# Mutating a nanobody against an actinomycete acyl dehydratase

The starting design was a 113-residue nanobody modelled against an acyl dehydratase from Actinomycetes.

Target sequence, possibly a single domain of the protein: MTLDTQTYAVTRADLVAYAEASGDHNPIHQDEDVARSVGLPGVIAHGMYTMALAARAVATWFPGAEVVSLGCKFTSPVVVPAEGAVDVVVAGEVKSSEDGLTTVALTVTSAGQKVLGMPKAVVRADG

Starting nanobody: QVQLQESGGGLVQPGGSLRLSCAASGTGDISFFVGWYRQAPGKERELVASIGSDGSTIYAESVEGRFTISRDNVKNTLYLQMNSLKPEDTAMYYCRDIILDSWGQGTQVTVSS

Every structure and binding outcome here was computed, and none was measured. Residues are numbered sequentially along each chain, without an antibody numbering scheme.

The nanobody engaged the target with all three binding loops. In CDR1, Phe32 lay against the target loop running from Phe74 to Pro77, Phe33 covered target Val38, Gly39 and Leu40, and Asp29 formed a salt bridge with target Lys73. In CDR2, Ser50 and Ser53 hydrogen-bonded to the target backbone at Val38 and Thr75 respectively, while Ile58 rested on target Gly39.

In CDR3, Ile98 bonded through its backbone to target Asn26 and nestled against target Ile28 and Val38, and Leu100 met target Phe74. Framework Leu47 also leaned on target Val38.

Each mutation below was made in the best nanobody so far, called the template, and judged against it.

## p.Asp101Ser

It seemed from the prediction that p.Asp101Ser, when placed in the template, was unfavorable to binding. Asp101 in CDR3 had only grazed target Asn26, whereas serine formed a hydrogen bond with it. That apparent gain did not explain the decline, and the template kept its aspartate.

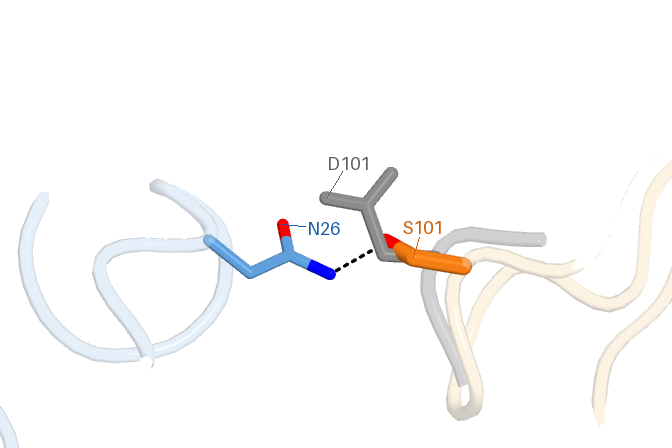
Close-up of p.Asp101Ser, with the old side chain in gray, the new one in orange and target Asn26 in blue. Each close-up shows one of several predicted models, with close polar atoms joined by dashes; the text follows the consensus of the predictions, so the two can differ.

## p.Phe32Ser

So, the p.Phe32Ser mutant versus the template: the mutant was predicted to bind far more weakly. The CDR1 phenylalanine had stretched along target Phe74, Thr75, Ser76 and Pro77, and with serine the nanobody could not be placed reliably. A small polar side chain probably left too much of that surface uncovered.

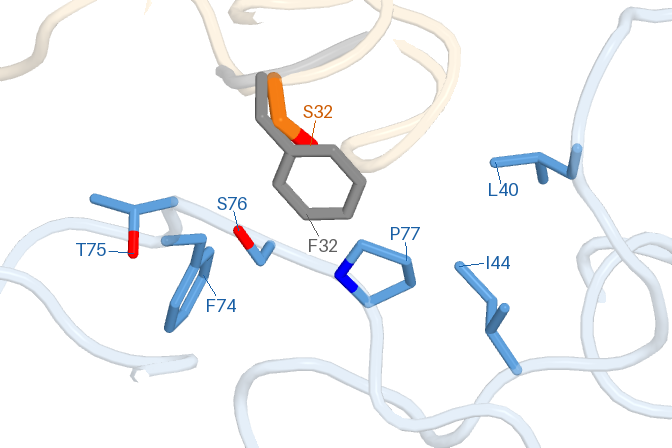
The p.Phe32Ser mutant laid onto the earlier design's pose, near target Leu40, Ile44 and Phe74 to Pro77.

## p.Ile58Lys

Note on p.Ile58Lys: predicted binding went up. Isoleucine at this CDR2 position had rested on target Gly39, and lysine kept that contact while extending to target Ser37. No salt bridge appeared, so the benefit may have come from the reach of the longer, flexible chain. Lys58 was carried forward in the template.

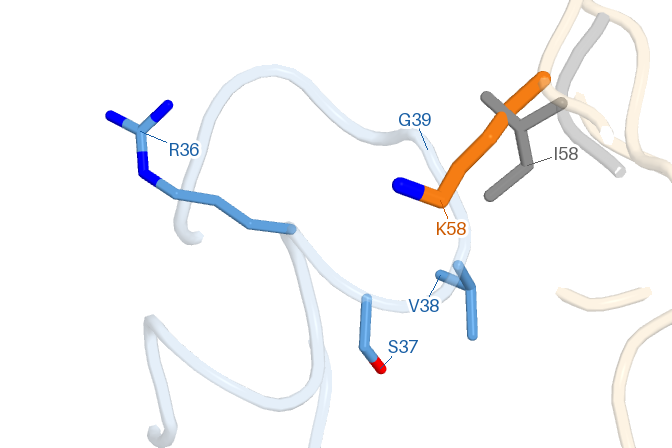
The p.Ile58Lys mutation beside target Arg36, Ser37, Val38 and Gly39.

## p.Phe32Tyr

In the new template, p.Phe32Tyr seemed inconsequential for predicted binding. Tyrosine covered the same target stretch, Phe74 to Pro77, and a hydrogen bond appeared between its backbone and that of target Phe74. Keeping the six-membered aromatic ring apparently preserved the fit, with no clear return on the added hydroxyl. Phe32 stayed.

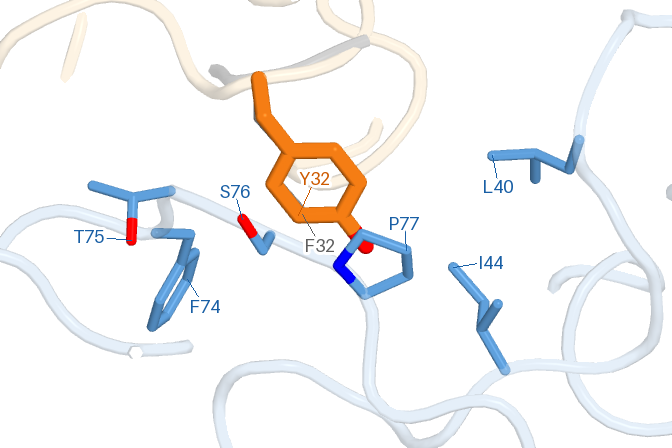
The p.Phe32Tyr mutation with target Leu40, Ile44 and Phe74 to Pro77.

## p.Asp101Thr

Set against the template, the p.Asp101Thr mutant was expected to bind much more weakly. Threonine sat more closely against target Asn26 than aspartate had, but nanobody Ile98 lost its contact with target Val38. Threonine branches close to the backbone and may have shifted CDR3, trading a useful hydrophobic contact for a local one.

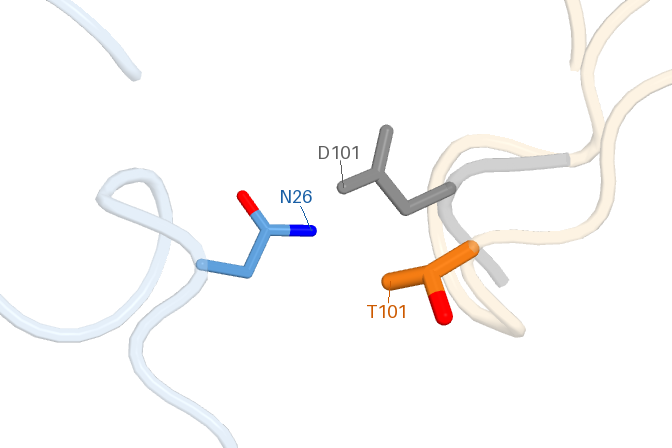
The p.Asp101Thr mutation next to target Asn26.

## p.Phe32His

Note on p.Phe32His: computed binding went down sharply. Where phenylalanine had settled on target Phe74 to Pro77, histidine gave no trustworthy arrangement of the complex. Its ring is smaller and more polar, which suggested that aromatic character alone was not enough here.

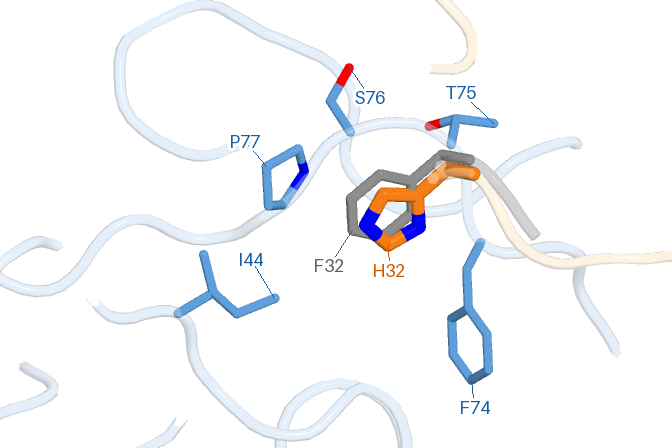
The p.Phe32His mutation with target Ile44 and Phe74 to Pro77.

## p.Ser50Val

It seemed that p.Ser50Val, when modelled in the template, was highly unfavorable to binding. Ser50 in CDR2 had hydrogen-bonded to the backbone of target Val38, and the mutant's position on the target was uncertain. Valine has no hydroxyl to make that bond, and its extra bulk may also have crowded the target loop.

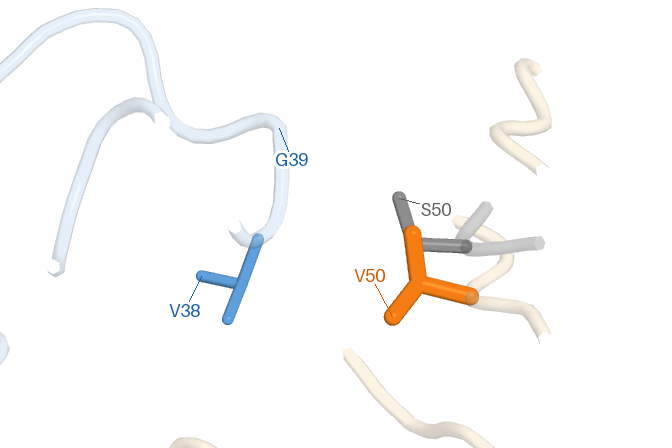
The p.Ser50Val mutation beside target Val38 and Gly39.

## p.Phe32Val

So, p.Phe32Val versus the template: the mutant bound far more weakly in the prediction. Valine held on to target Thr75 but gave up the contacts with target Phe74, Ser76 and Pro77. Although hydrophobic, it was probably too short to span the loop as the ring had.

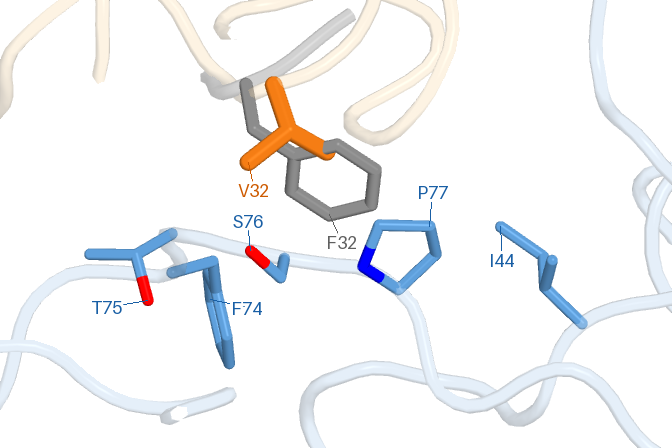
The p.Phe32Val mutation near target Ile44 and Phe74 to Pro77.

## p.Phe32Thr

With p.Phe32Thr, predicted binding fell steeply. Threonine, similar in shape to valine, reached target Phe74 and Thr75 but not Ser76 or Pro77. Nanobody Ile99 gained a backbone hydrogen bond to target Asn26, which apparently could not make up for the missing ring.

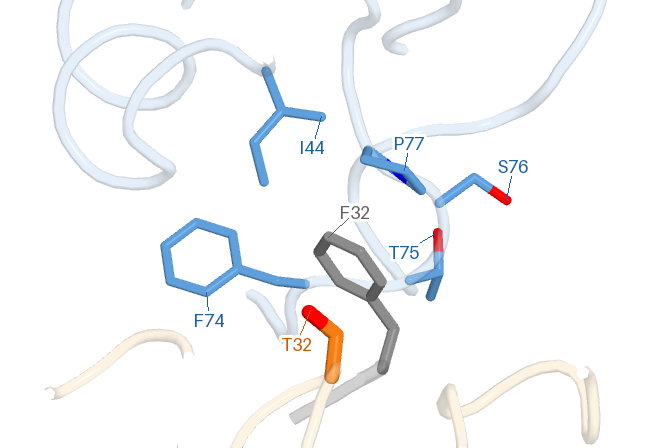
The p.Phe32Thr mutation alongside target Ile44 and Phe74 to Pro77.

## p.Ser56Asn

Placed in the template, p.Ser56Asn appeared to make little difference to modelled binding. Ser56 in CDR2 had no consistent contact with the target, and asparagine merely brushed target Gly39. The position was probably too peripheral for this modest change to matter, and serine was retained.

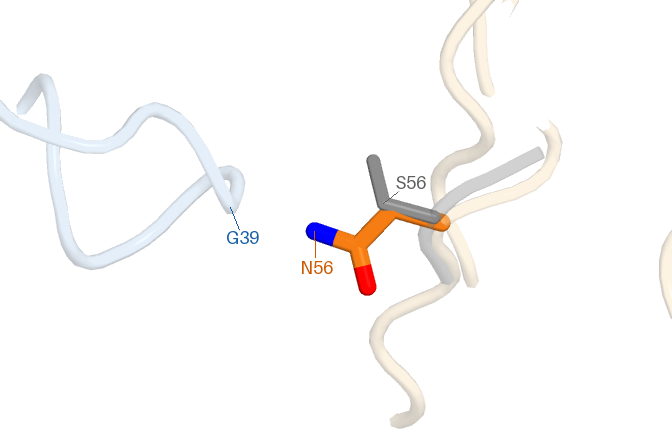
The p.Ser56Asn mutation near target Gly39.

## p.Ile99Arg

Compared with the template, the p.Ile99Arg mutant was predicted to bind much more weakly. Ile99 in CDR3 had made only glancing contact with target Asn26, Ile28 and Ile44, yet arginine left no dependable model of the complex. A long, charged side chain was probably hard to accommodate among those largely nonpolar neighbors.

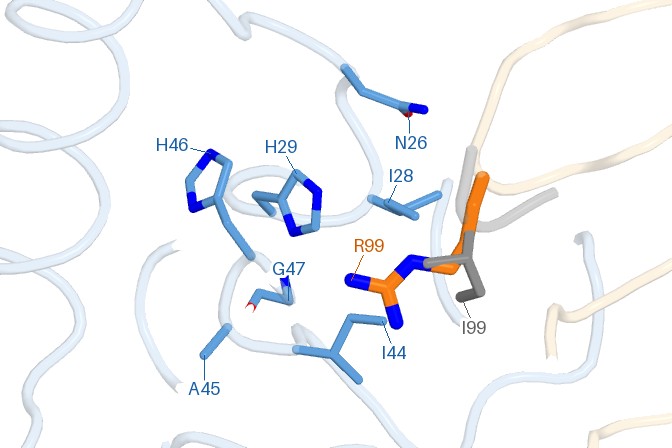
The p.Ile99Arg mutation among target Asn26, Ile28, His29 and Ile44 to Gly47.

## p.Phe33Leu

Note on p.Phe33Leu: predicted binding rose. Leucine at this CDR1 position kept the contacts with target Val38 and Leu40 but let go of target Gly39, as did nanobody Lys58. Meanwhile, nanobody Phe32 gained a backbone-to-backbone hydrogen bond with target Phe74. The smaller hydrophobic side chain may have let CDR1 settle more comfortably. Leu33 joined Lys58 in the template.

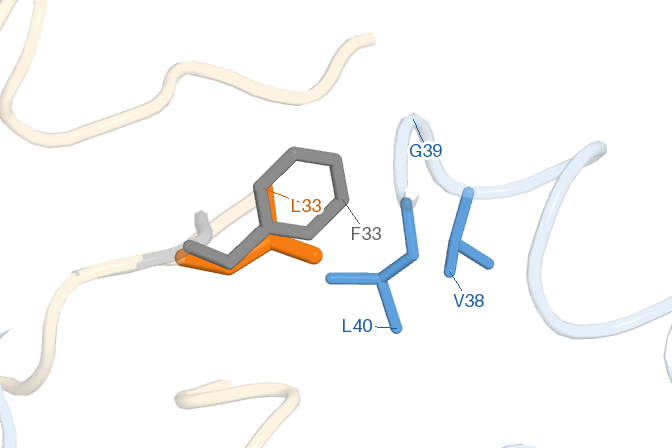
The p.Phe33Leu mutation beside target Val38, Gly39 and Leu40.

## p.Ile99Leu

It seemed that p.Ile99Leu, added to this template, was favorable to predicted binding. Isoleucine had only skimmed target Asn26, Ile28, Ile44 and Phe74, whereas leucine sat against target Gly47 and Phe74. The two side chains are isomers, so moving the branch farther from the backbone probably improved the shape match. Leu99 was carried forward too.

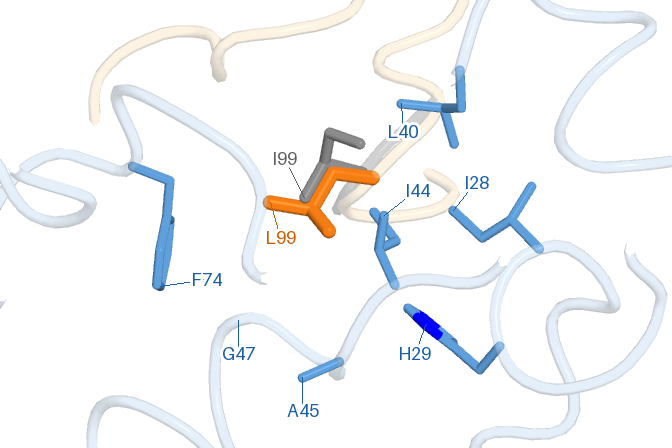
The p.Ile99Leu mutation among target residues including Ile28, Ile44, Gly47 and Phe74.

## p.Phe32Leu

So, p.Phe32Leu versus the updated template: the mutant was computed to bind far more weakly. Leucine still lay along target Phe74 to Pro77, but lacked the backbone bond to Phe74 and the contact that phenylalanine by then made with target Ile44.

Elsewhere, nanobody Asp29 no longer pressed against target Lys73, and nanobody Leu99 and Leu100 both lost their packing against target Phe74. The ring may therefore have helped seat CDR3 as well as its own loop.

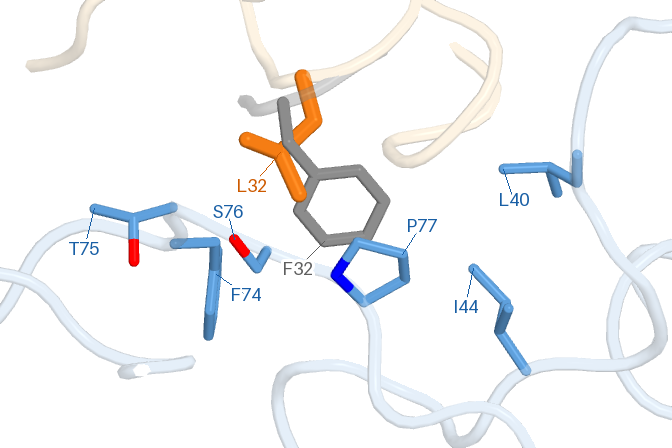
The p.Phe32Leu mutation with target Leu40, Ile44 and Phe74 to Pro77.

## p.Leu33Asp

Note on p.Leu33Asp: expected binding dropped a long way. Leucine had covered target Val38 and Leu40, and with aspartate no convincing bound arrangement emerged. Burying a carboxylate against hydrocarbon strips away its water without supplying a polar partner, a likely source of the penalty.

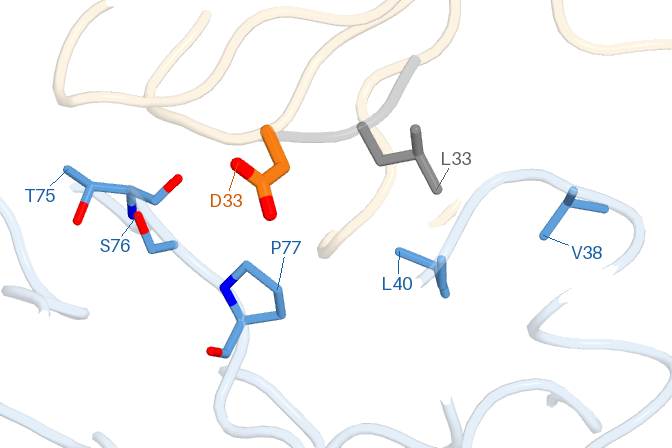
The p.Leu33Asp mutation near target Val38, Leu40 and Thr75 to Pro77.

## p.Leu99Asn

In the prediction, p.Leu99Asn seemed strongly unfavorable to binding. Leucine's close fit against target Gly47 and Phe74 gave way to faint contacts with those residues and with target Asn26, Ile28, His29 and Ile44. Nanobody Lys58 gained contact with target Val38, but nanobody Asp101 came near the similarly charged target Asp24. Both looser packing and repulsion may have contributed.

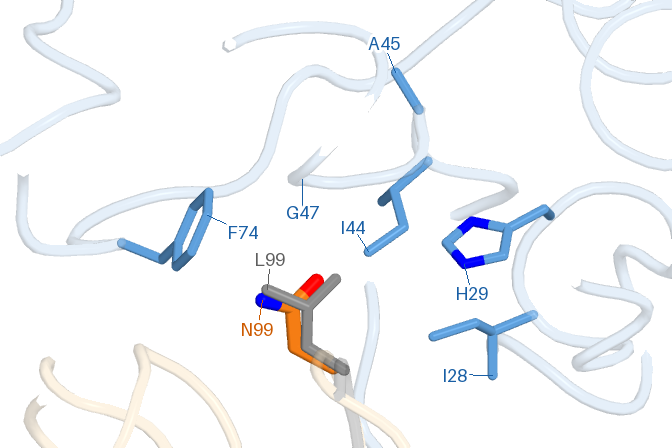
The p.Leu99Asn mutation among target Ile28, His29, Ile44, Ala45, Gly47 and Phe74.

## p.Asp101Ser in the updated template

So, p.Asp101Ser versus a template now carrying Leu33, Lys58 and Leu99: the two were predicted to bind about equally. Serine again replaced a marginal contact with target Asn26 by a hydrogen bond. The same exchange had been unfavorable in the starting design, and the local contacts did not account for the difference. Asp101 stayed.

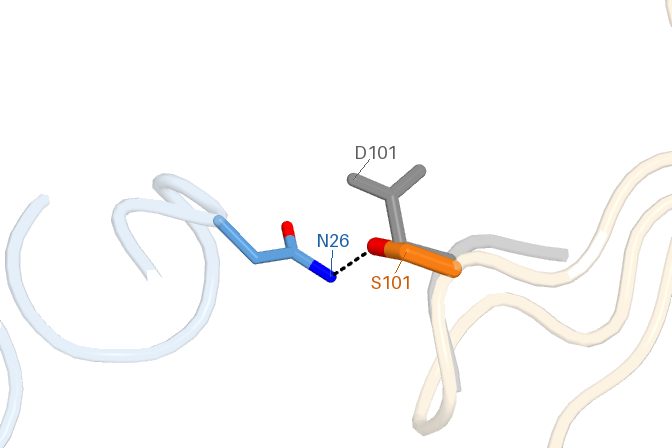
The p.Asp101Ser mutation beside target Asn26.

## p.Ser31Asn

Note on p.Ser31Asn: modelled binding went down by a wide margin. Ser31 in CDR1 had scarcely reached target Phe74, while asparagine rested against it. The closer contact offered no clear explanation for the loss, and the template was left unchanged.

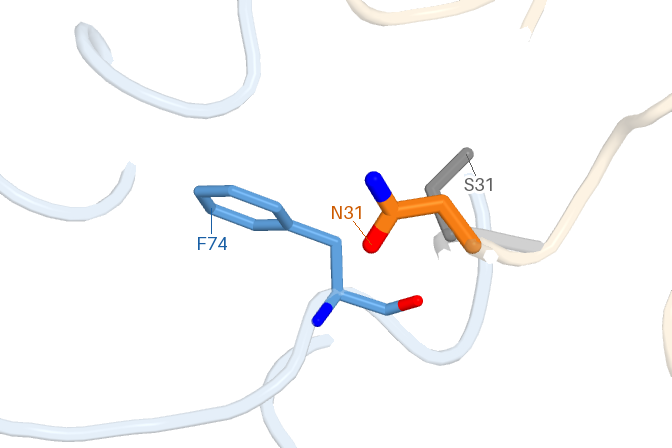
The p.Ser31Asn mutation next to target Phe74.

## The design with p.Phe33Leu, p.Ile58Lys and p.Ile99Leu

The best design overall carried one mutation in each binding loop. It was predicted to bind far better than the starting nanobody, and its interface was modelled with confidence.

Final nanobody: QVQLQESGGGLVQPGGSLRLSCAASGTGDISFLVGWYRQAPGKERELVASIGSDGSTKYAESVEGRFTISRDNVKNTLYLQMNSLKPEDTAMYYCRDILLDSWGQGTQVTVSS

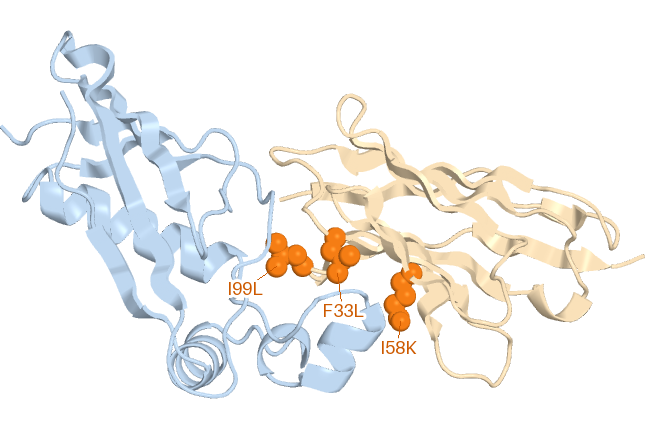
The whole final complex, with the target in pale blue, the nanobody in pale orange and the side chains from p.Phe33Leu, p.Ile58Lys and p.Ile99Leu as orange spheres.

## What this target wants from a binder

The predictions favored a large aromatic side chain at nanobody position 32, lying along target Phe74 to Pro77. Phenylalanine and tyrosine did about equally well, while serine, threonine, valine, histidine and leucine all fell far short.

Leucine was preferred at nanobody position 33, against target Val38 and Leu40, and at position 99, against target Gly47 and Phe74. Shape appeared to matter alongside hydrophobicity, since leucine displaced another nonpolar residue in both places. Nanobody Leu47, Ile98 and Leu100 completed the hydrophobic surface, although they were never varied.

Among the nanobody's polar residues, the models favored lysine over isoleucine at position 58, reaching target Ser37, and serine over valine at position 50, bonding to the backbone of target Val38. The salt bridge from Asp29 to target Lys73 and the hydrogen bond from Ser53 to target Thr75 remained in the final design but went untested.

The predictions argued against aspartate at nanobody position 33, arginine or asparagine at 99, asparagine at 31 and threonine at 101, where serine was at best neutral. An extra contact or hydrogen bond was no guarantee of progress. The favored designs kept the ring at position 32 and the serine at 50, and met the target's nonpolar patches with well-fitting hydrophobic side chains.